Researcher: The target is the Deinococcus crossover junction endodeoxyribonuclease RusA: MGLALPKPVEFDPIRTLTFTLPYPPSLNSIWRAIIIKTAKGPQARILLSLQGRAYRRTVKDRVRDMGHPSTPPGARLALTLTACPPDKRHRDLSNIPKALEDALTHAKVWADDSLIDELRVIRGEVCPGGRVVVQITPLTNTLFEVTS

The starting design is an 85-residue minibinder: SEEELFENQMFAVLAIILNNPNDKKFTKKLVRKFKKSLSKKQQEAFLDFIKEAKEDVEEELKGEEDKEELEKKSKVIDIVIKILQ

Structure prediction before any mutation:
């Protein structure tokens, strides 16, 4: 493909979907392995634990109660998670995204979590019971091509 | 804890039925025996678990199994659902 000249960029306002979810179970609590015979022989496969399934159901119910919001079809996404833990115990921020991405995908908030191009995780203030503030923003896609 | 034991039992039963998808008589006997050991609340929880697991197992195994093998595993899960309903 040869060199492309710049085109005028049409600004399209970005809307952020903002809501809260419960603080997820720890990584040690959310996933379980089982051994299944496959064509490649016995393999470990990872499934949600009971706690993980309960969390998934809670998120699905919350999304339903919000009127089933979903991201625009085909949009690339920025996801910001502000994790407000239930107490002052040490917790790694990196443990948060996978549980929430799984649950939100299952709740059909987006078509697929591979649409997430930007992920930001922020440590929030301690709050009773814990929560995660979720902010989902459609990114400007290839319609805003710039030669910068 | 009692909840941890129940979860371990459910995952063990799931693994056993998935690893013996052609032995429907064995699956029925195992699941009926396990069901008898459960409270009504636990039976409802096990049914919910199995229904959700069906979708997850099918997703985990697509691309790893040919269609015939995946269908056999899916059918054995359906037998369990029928017993629990």
């Amino acid at each position: 493909m040869g060199l492309a000249l710049p085109k005028p960029v049409e600004f399209d306002p970005i809307r952020t979907l903002t809501f809260t979810l419960p603080y997820p179970p720890s990584l040690n609590s959310i996933w379980r392995a089982i051994i299944i015979k496959t064509a490649k022989g016995p393999q470990a496969r990872i499934l949600l634990s009971l706690q993980g399934r309960a969390y998934r159901r809670t998120v699905k119910d919350r999304v339903r109660d919000m009127g089933h919001p979903s991201t625009p079809p085909g949009a690339r996404l920025a996801l910001t998670l502000t994790a407000c833990p239930p107490d002052k115990r040490h917790r790694d921020l990196s443990n948060i995204p996978k549980a929430l991405e799984d649950a939100l995908t299952h709740a059909k908030v987006w078509a697929d979590d591979s649409l997430i191009d930007e992920l930001r995780v922020i440590r929030g203030e301690v709050c009773p019971g814990g929560r995660v503030v979720v902010q989902i923003t459609p990114l400007t896609n290839t319609l805003f091509e710039v030669t910068s | 804890s009692e909840e941890e034991l129940f979860e371990n039992q459910m995952f063990a039963v799931l693994a056993i039925i998935l690893n013996n998808p052609n032995d429907k008589k064995f699956t029925k006997k195992l699941v009926r025996k396990f069901k008898k050991s459960l409270s009504k609340k636990q039976q409802e929880a096990f049914l919910d678990f199995i229904k959700e697991a069906k979708e997850d197992v099918e997703e985990e195994l697509k691309g790893e199994e040919d269609k015939e093998e995946l269908e056999k595993k899916s059918k054995v899960i359906d037998i369990v659902i029928k017993i629990l309903q």

Where does it sit?

Modeller: Its first helix lies against the target's Ile34, Ile36, Leu47 and Leu50, while acidic residues on its third helix meet target Arg53, Arg56 and Arg57. All complexes here are modelled, so structures and binding outcomes are predictions, not measurements.

Researcher: The first step puts glycine in place of both Glu7 and Ala53. Glu7, in helix 1, pairs with target Arg32 and hydrogen-bonds to Leu50's backbone; Ala53, in helix 3, grazes target Arg53. Is binding preserved, improved or reduced?

Modeller: Greatly reduced, in the prediction, with no reliable placement. Glycine removes Glu7's side-chain contacts and may loosen both helices.

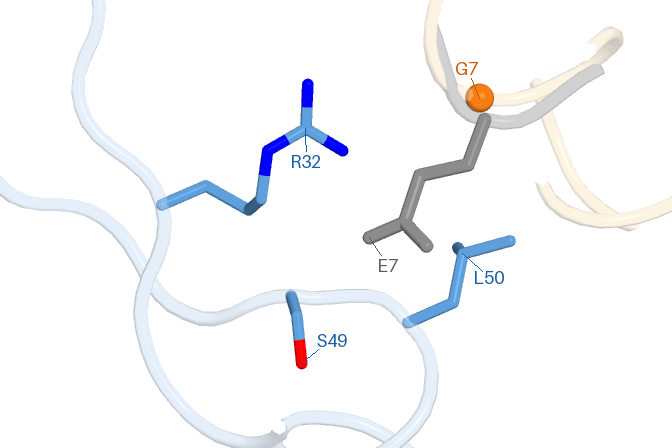
Glycine in place of Glu7 near target Arg32 and Leu50, with the old side chain gray, the new residue orange and the target blue. Dashes in these pictures mark polar contacts in a single prediction; only those that persist from model to model count as bonds in the text.

Researcher: Tell me whether glutamine in place of Phe11 and tryptophan in place of Glu64 affect binding. Phe11, in helix 1, rests against target Arg32, Ile34, Leu47 and Ser49; loop residue Glu64 pairs with target Lys40 and Arg45.

Modeller: They seem to: predicted binding weakens sharply, and no convincing complex forms. Losing either the hydrophobic ring or the charge could be responsible.

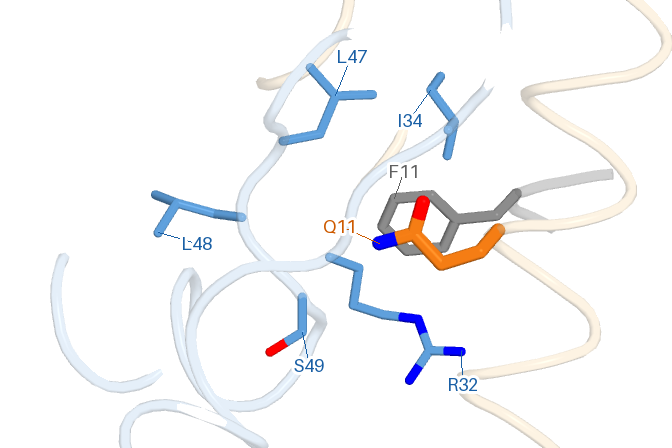
Glutamine in place of Phe11, near target Arg32, Ile34 and Leu47.

Researcher: Helix 3 takes isoleucine in place of Phe49, aspartate in place of Glu55 and arginine in place of Glu60. The originals respectively graze target Leu50 and Arg53, brush His106 and lean on Arg45. Should this be avoided?

Modeller: Yes, predicted binding drops. Ile49 meets target Arg53, but the binder shifts, losing salt bridges to target Arg53, Arg56 and Arg57 while gaining one to Arg45. Arg60 may repel that same Arg45.

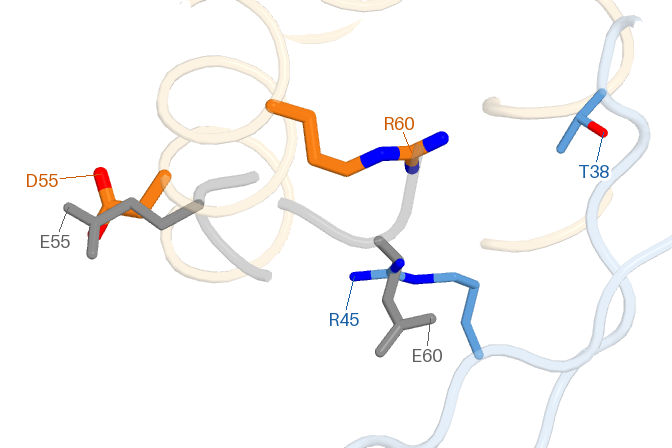
Arginine in place of Glu60 and aspartate in place of Glu55, with target Thr38 and Arg45.

Researcher: Glu52 pairs with target Arg53 and Arg57. With aspartate in place of Glu52 and leucine in place of Phe49, would binding get stronger?

Modeller: Yes, it is predicted to, and this becomes the working design. In a shifted pose, Leu49 nestles against target Leu47 and Arg53, and Asp52 pairs with target Arg53 and Arg56. Either smaller side chain may fit better.

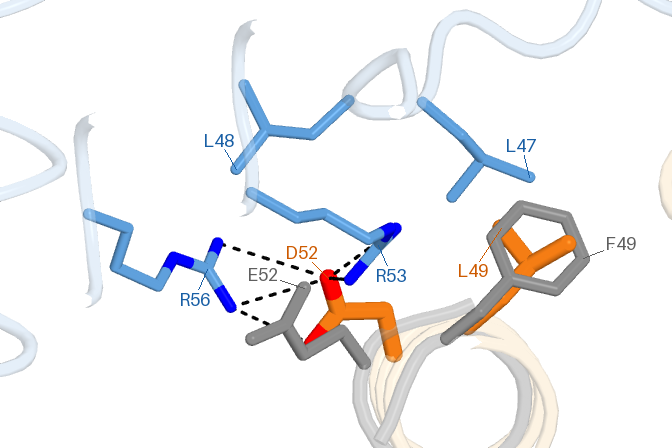
Aspartate in place of Glu52 and leucine in place of Phe49, near target Leu47, Arg53 and Arg56.

Researcher: Could threonine in place of Ser37, asparagine in place of Ala45 and tyrosine in place of Leu70 boost binding? They lie in helices 2, 3 and 4, and only Ala45 brushes the target, at Leu50 and Arg53.

Modeller: Yes, a boost is predicted, and all three join the working design. Asn45 contacts target Leu50 and hydrogen-bonds to Arg57, plausibly helping, though it isn't tested alone. Tyr70 skims target Ile36 and Thr38; Thr37 makes no lasting contact.

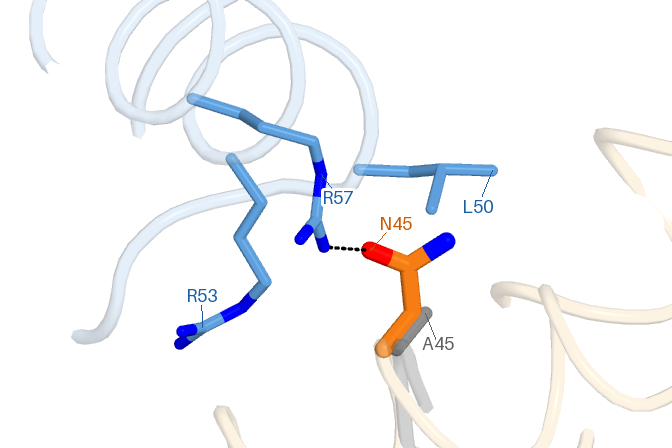
Asparagine in place of Ala45, near target Leu50, Arg53 and Arg57.

Researcher: Ala15 grazes target Ile35, and Lys73, in helix 4, hydrogen-bonds to target Lys37's backbone. Would lysine in place of Ala15 and glutamate in place of Lys73 make binding weaker or stronger?

Modeller: Much weaker, the prediction says. The binder sits differently, with Lys15 against target Gln51 and Glu73 at target Arg32 and Leu50. Glutamate cannot donate lysine's hydrogen bond, and Lys15 may crowd the original fit.

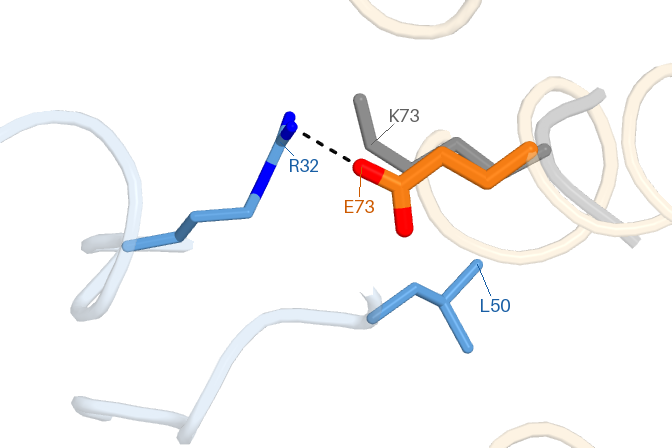
Glutamate in place of Lys73, with target Arg32 and Leu50.

Researcher: Take those two edits plus methionine in place of Asp66, a loop residue brushing target Ala39 and Lys40. Is binding preserved, improved or reduced?

Modeller: Predicted binding is heavily reduced, with no dependable pose. Methionine apparently cannot rescue the pair.

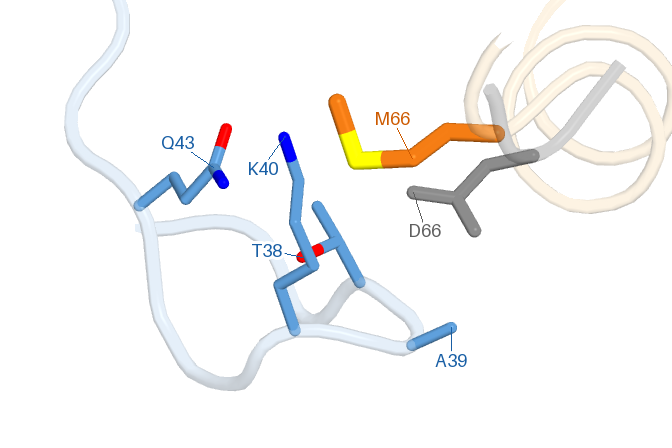
Methionine in place of Asp66, near target Ala39 and Lys40.

Researcher: Asn19 hydrogen-bonds to the target backbone at Ile35 and Lys37, and Leu49 touches target Leu47 and Arg53. Do phenylalanine in place of Asn19, glutamate in place of Leu49 and tryptophan in place of Asp66 affect binding?

Modeller: They seem to: computed binding weakens greatly, and placement is uncertain. Phenylalanine cannot make those hydrogen bonds, and glutamate probably suits target Leu47 poorly.

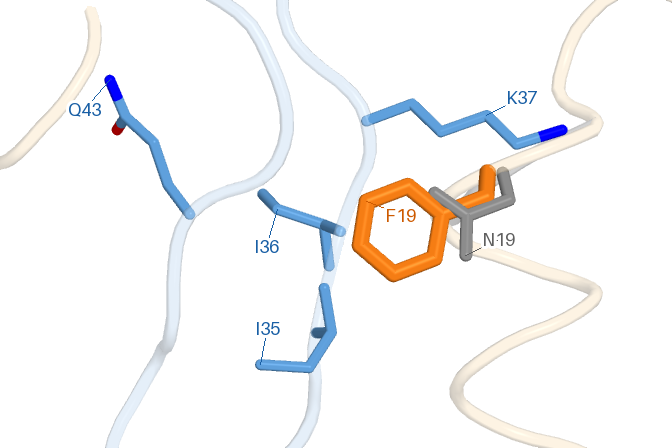
Phenylalanine in place of Asn19, near target Ile35, Ile36 and Lys37.

Researcher: Glu44 grazes target Arg57, and Glu60 pairs with target Arg45. Should aspartate in place of Glu44, lysine in place of Leu49 and glycine in place of Glu60 be avoided?

Modeller: Together, yes: predicted binding drops steeply, without a settled pose. Adding positive charge and removing an acid probably both hurt beside these arginines.

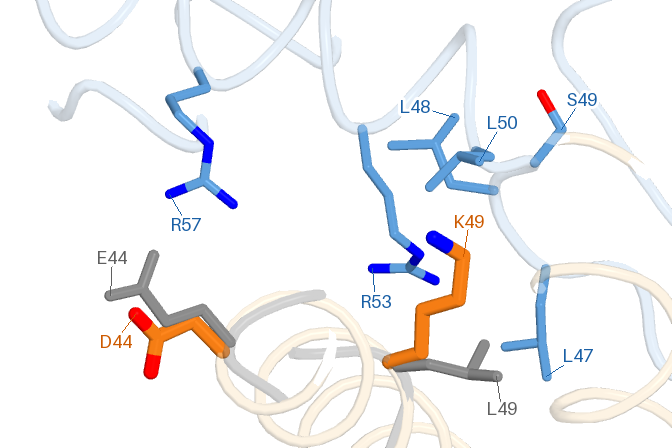
Lysine in place of Leu49 and aspartate in place of Glu44, near target Leu47, Arg53 and Arg57.

Researcher: Asp56 now pairs with target Arg45, while Lys72 has no regular partner. With glutamine in place of Asp56 and alanine in place of Lys72, would binding strengthen?

Modeller: No, it is predicted to weaken greatly. The binder adopts another pose, with Gln56 against target Ile46, Ser49 and Leu50 and hydrogen-bonded to Arg53. The contacts don't reveal which edit is responsible.

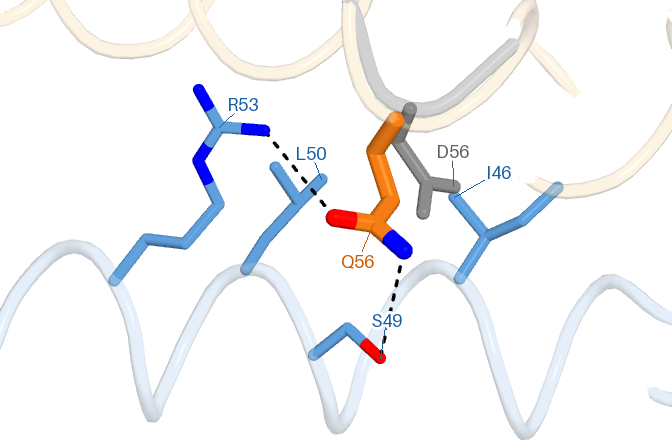
Glutamine in place of Asp56, with target Ile46, Ser49, Leu50 and Arg53.

Researcher: Glu69, in helix 4, touches target Thr38 and hydrogen-bonds to Ala39's backbone. Could phenylalanine in place of Glu69 boost binding, alongside two reversions, alanine in place of Asn45 and phenylalanine in place of Leu49?

Modeller: No, a large reduction is expected. Phe69 lies against target Lys37 and Thr38 without the hydrogen bond, Ala45 loses contact, and Phe49 keeps only target Arg53. These losses may add up.

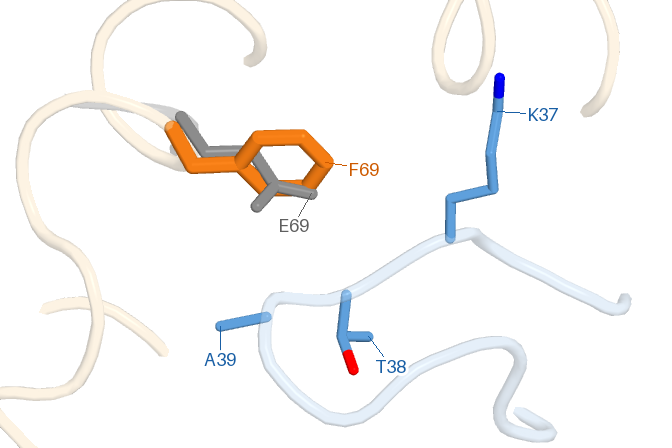
Phenylalanine in place of Glu69, near target Lys37, Thr38 and Ala39.

Researcher: Phe11 currently touches target Arg32, Ile34 and Ser49. Would tryptophan in place of Phe11, with aspartate in place of Glu44, bind weaker or stronger?

Modeller: Weaker, by the prediction. Trp11 reaches target Arg32, Ile34 and Leu47, while Asp44 has no stable contact. The larger ring may fit less well, but the contacts offer no clear explanation.

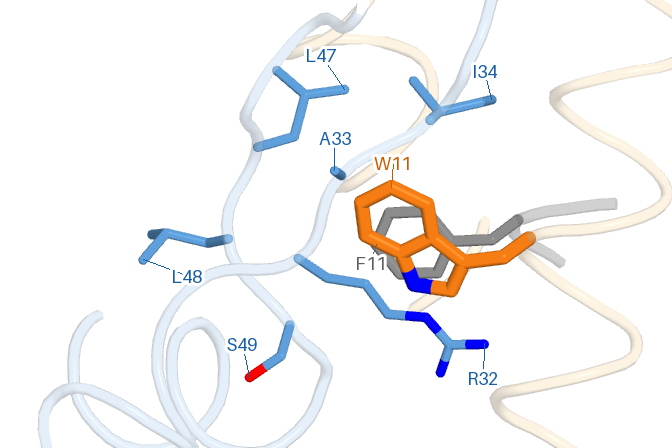
Tryptophan in place of Phe11, near target Arg32, Ile34 and Leu47.

Researcher: Asp48 brushes target Arg53. Is binding preserved, improved or reduced with arginine in place of Asp48, glycine in place of Leu49 and aspartate in place of Glu60?

Modeller: Sharply reduced in the model, with no trustworthy pose. Charge repulsion, lost leucine packing and a shorter reach toward target Arg45 could all contribute.

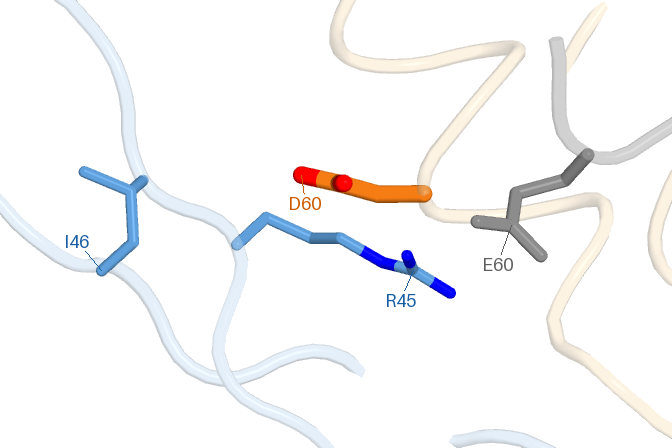
Aspartate in place of Glu60, near target Arg45 and Ile46.

Researcher: Tell me whether valine in place of Leu49 and leucine in place of Glu69, beside target Leu47 and Thr38 respectively, affect binding.

Modeller: They seem to: predicted binding weakens. Val49 keeps target Arg53 but misses Leu47, and Leu69 keeps target Thr38 but loses the backbone hydrogen bond. Either loss could matter.

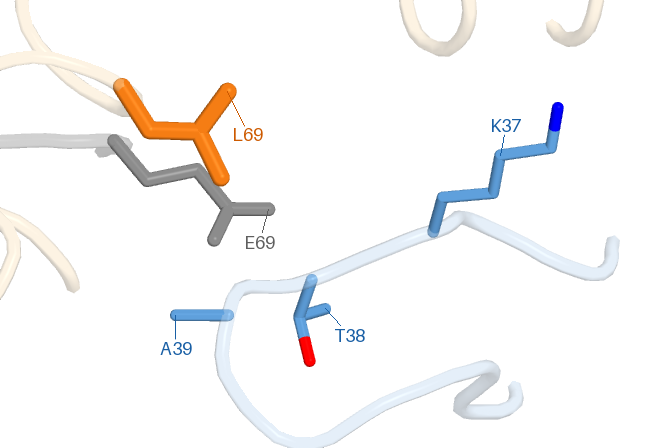
Leucine in place of Glu69, near target Thr38 and Ala39.

Researcher: Glu7 still engages target Arg32 and Leu50, plus Ser49. Should arginine in place of both Glu7 and Leu49, with glutamate in place of Asp48, be avoided?

Modeller: Yes, computed binding falls a long way, and no clear pose emerges. The new arginines probably repel target Arg32 and Arg53.

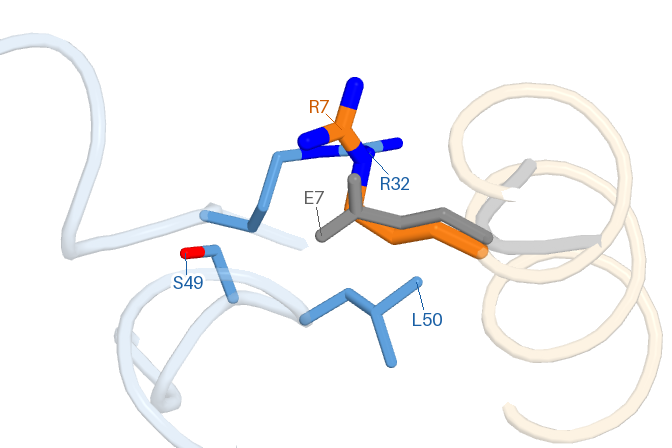
Arginine in place of Glu7, near target Arg32, Ser49 and Leu50.

Researcher: Leu5, in helix 1, has no lasting target contact, and Asp56 pairs with target Arg45. With arginine in place of Leu5 and glutamine in place of Asp56, would binding strengthen?

Modeller: Yes, it is predicted to, and both edits are kept. Gln56 hydrogen-bonds to target Ile46's backbone and rests on Leu47, while Arg5 finds no steady partner. The new contacts may help, but the same glutamine fares badly alongside Ala72, so the accompanying edit seems to matter.

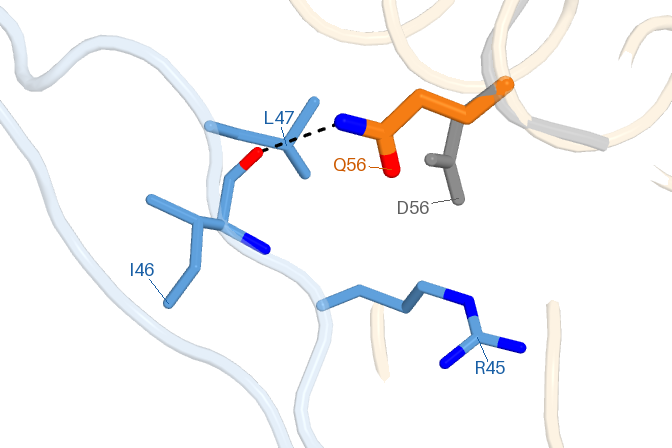
Glutamine in place of Asp56, near target Arg45, Ile46 and Leu47.

Researcher: Which design is best overall?

Modeller: This working design, predicted to bind far better than the start, carries Arg5, Thr37, Asn45, Leu49, Asp52, Gln56 and Tyr70: SEEERFENQMFAVLAIILNNPNDKKFTKKLVRKFKKTLSKKQQENFLDLIKDAKEQVEEELKGEEDKEEYEKKSKVIDIVIKILQ

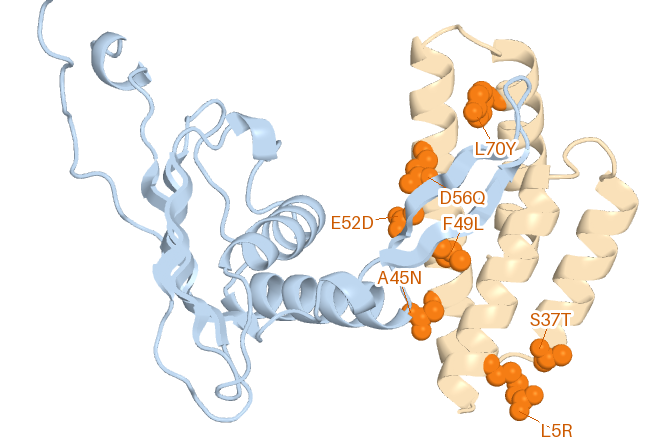
The final complex, with the target pale blue, the binder pale orange and changed side chains as orange spheres.

Researcher: What does this target want from a binder?

Modeller: The predictions favor a hydrophobic centre, with Phe11 against target Ile34 and Leu47, and Leu49 reaching target Leu47. Around it, they favor acids at binder positions 48, 52 and 60, facing target Arg53, Arg56 and Arg45. They also favor polar side chains that hydrogen-bond to the target's backbone, namely Glu7, Asn19, Glu69, Lys73 and, depending on context, Gln56, with Asn45 reaching target Arg57.

They disfavor new positive charges facing the arginines, glycine in the contacting helices, and hydrophobic replacements for those hydrogen-bonding residues. Since every step combines edits, each single-position preference remains an inference.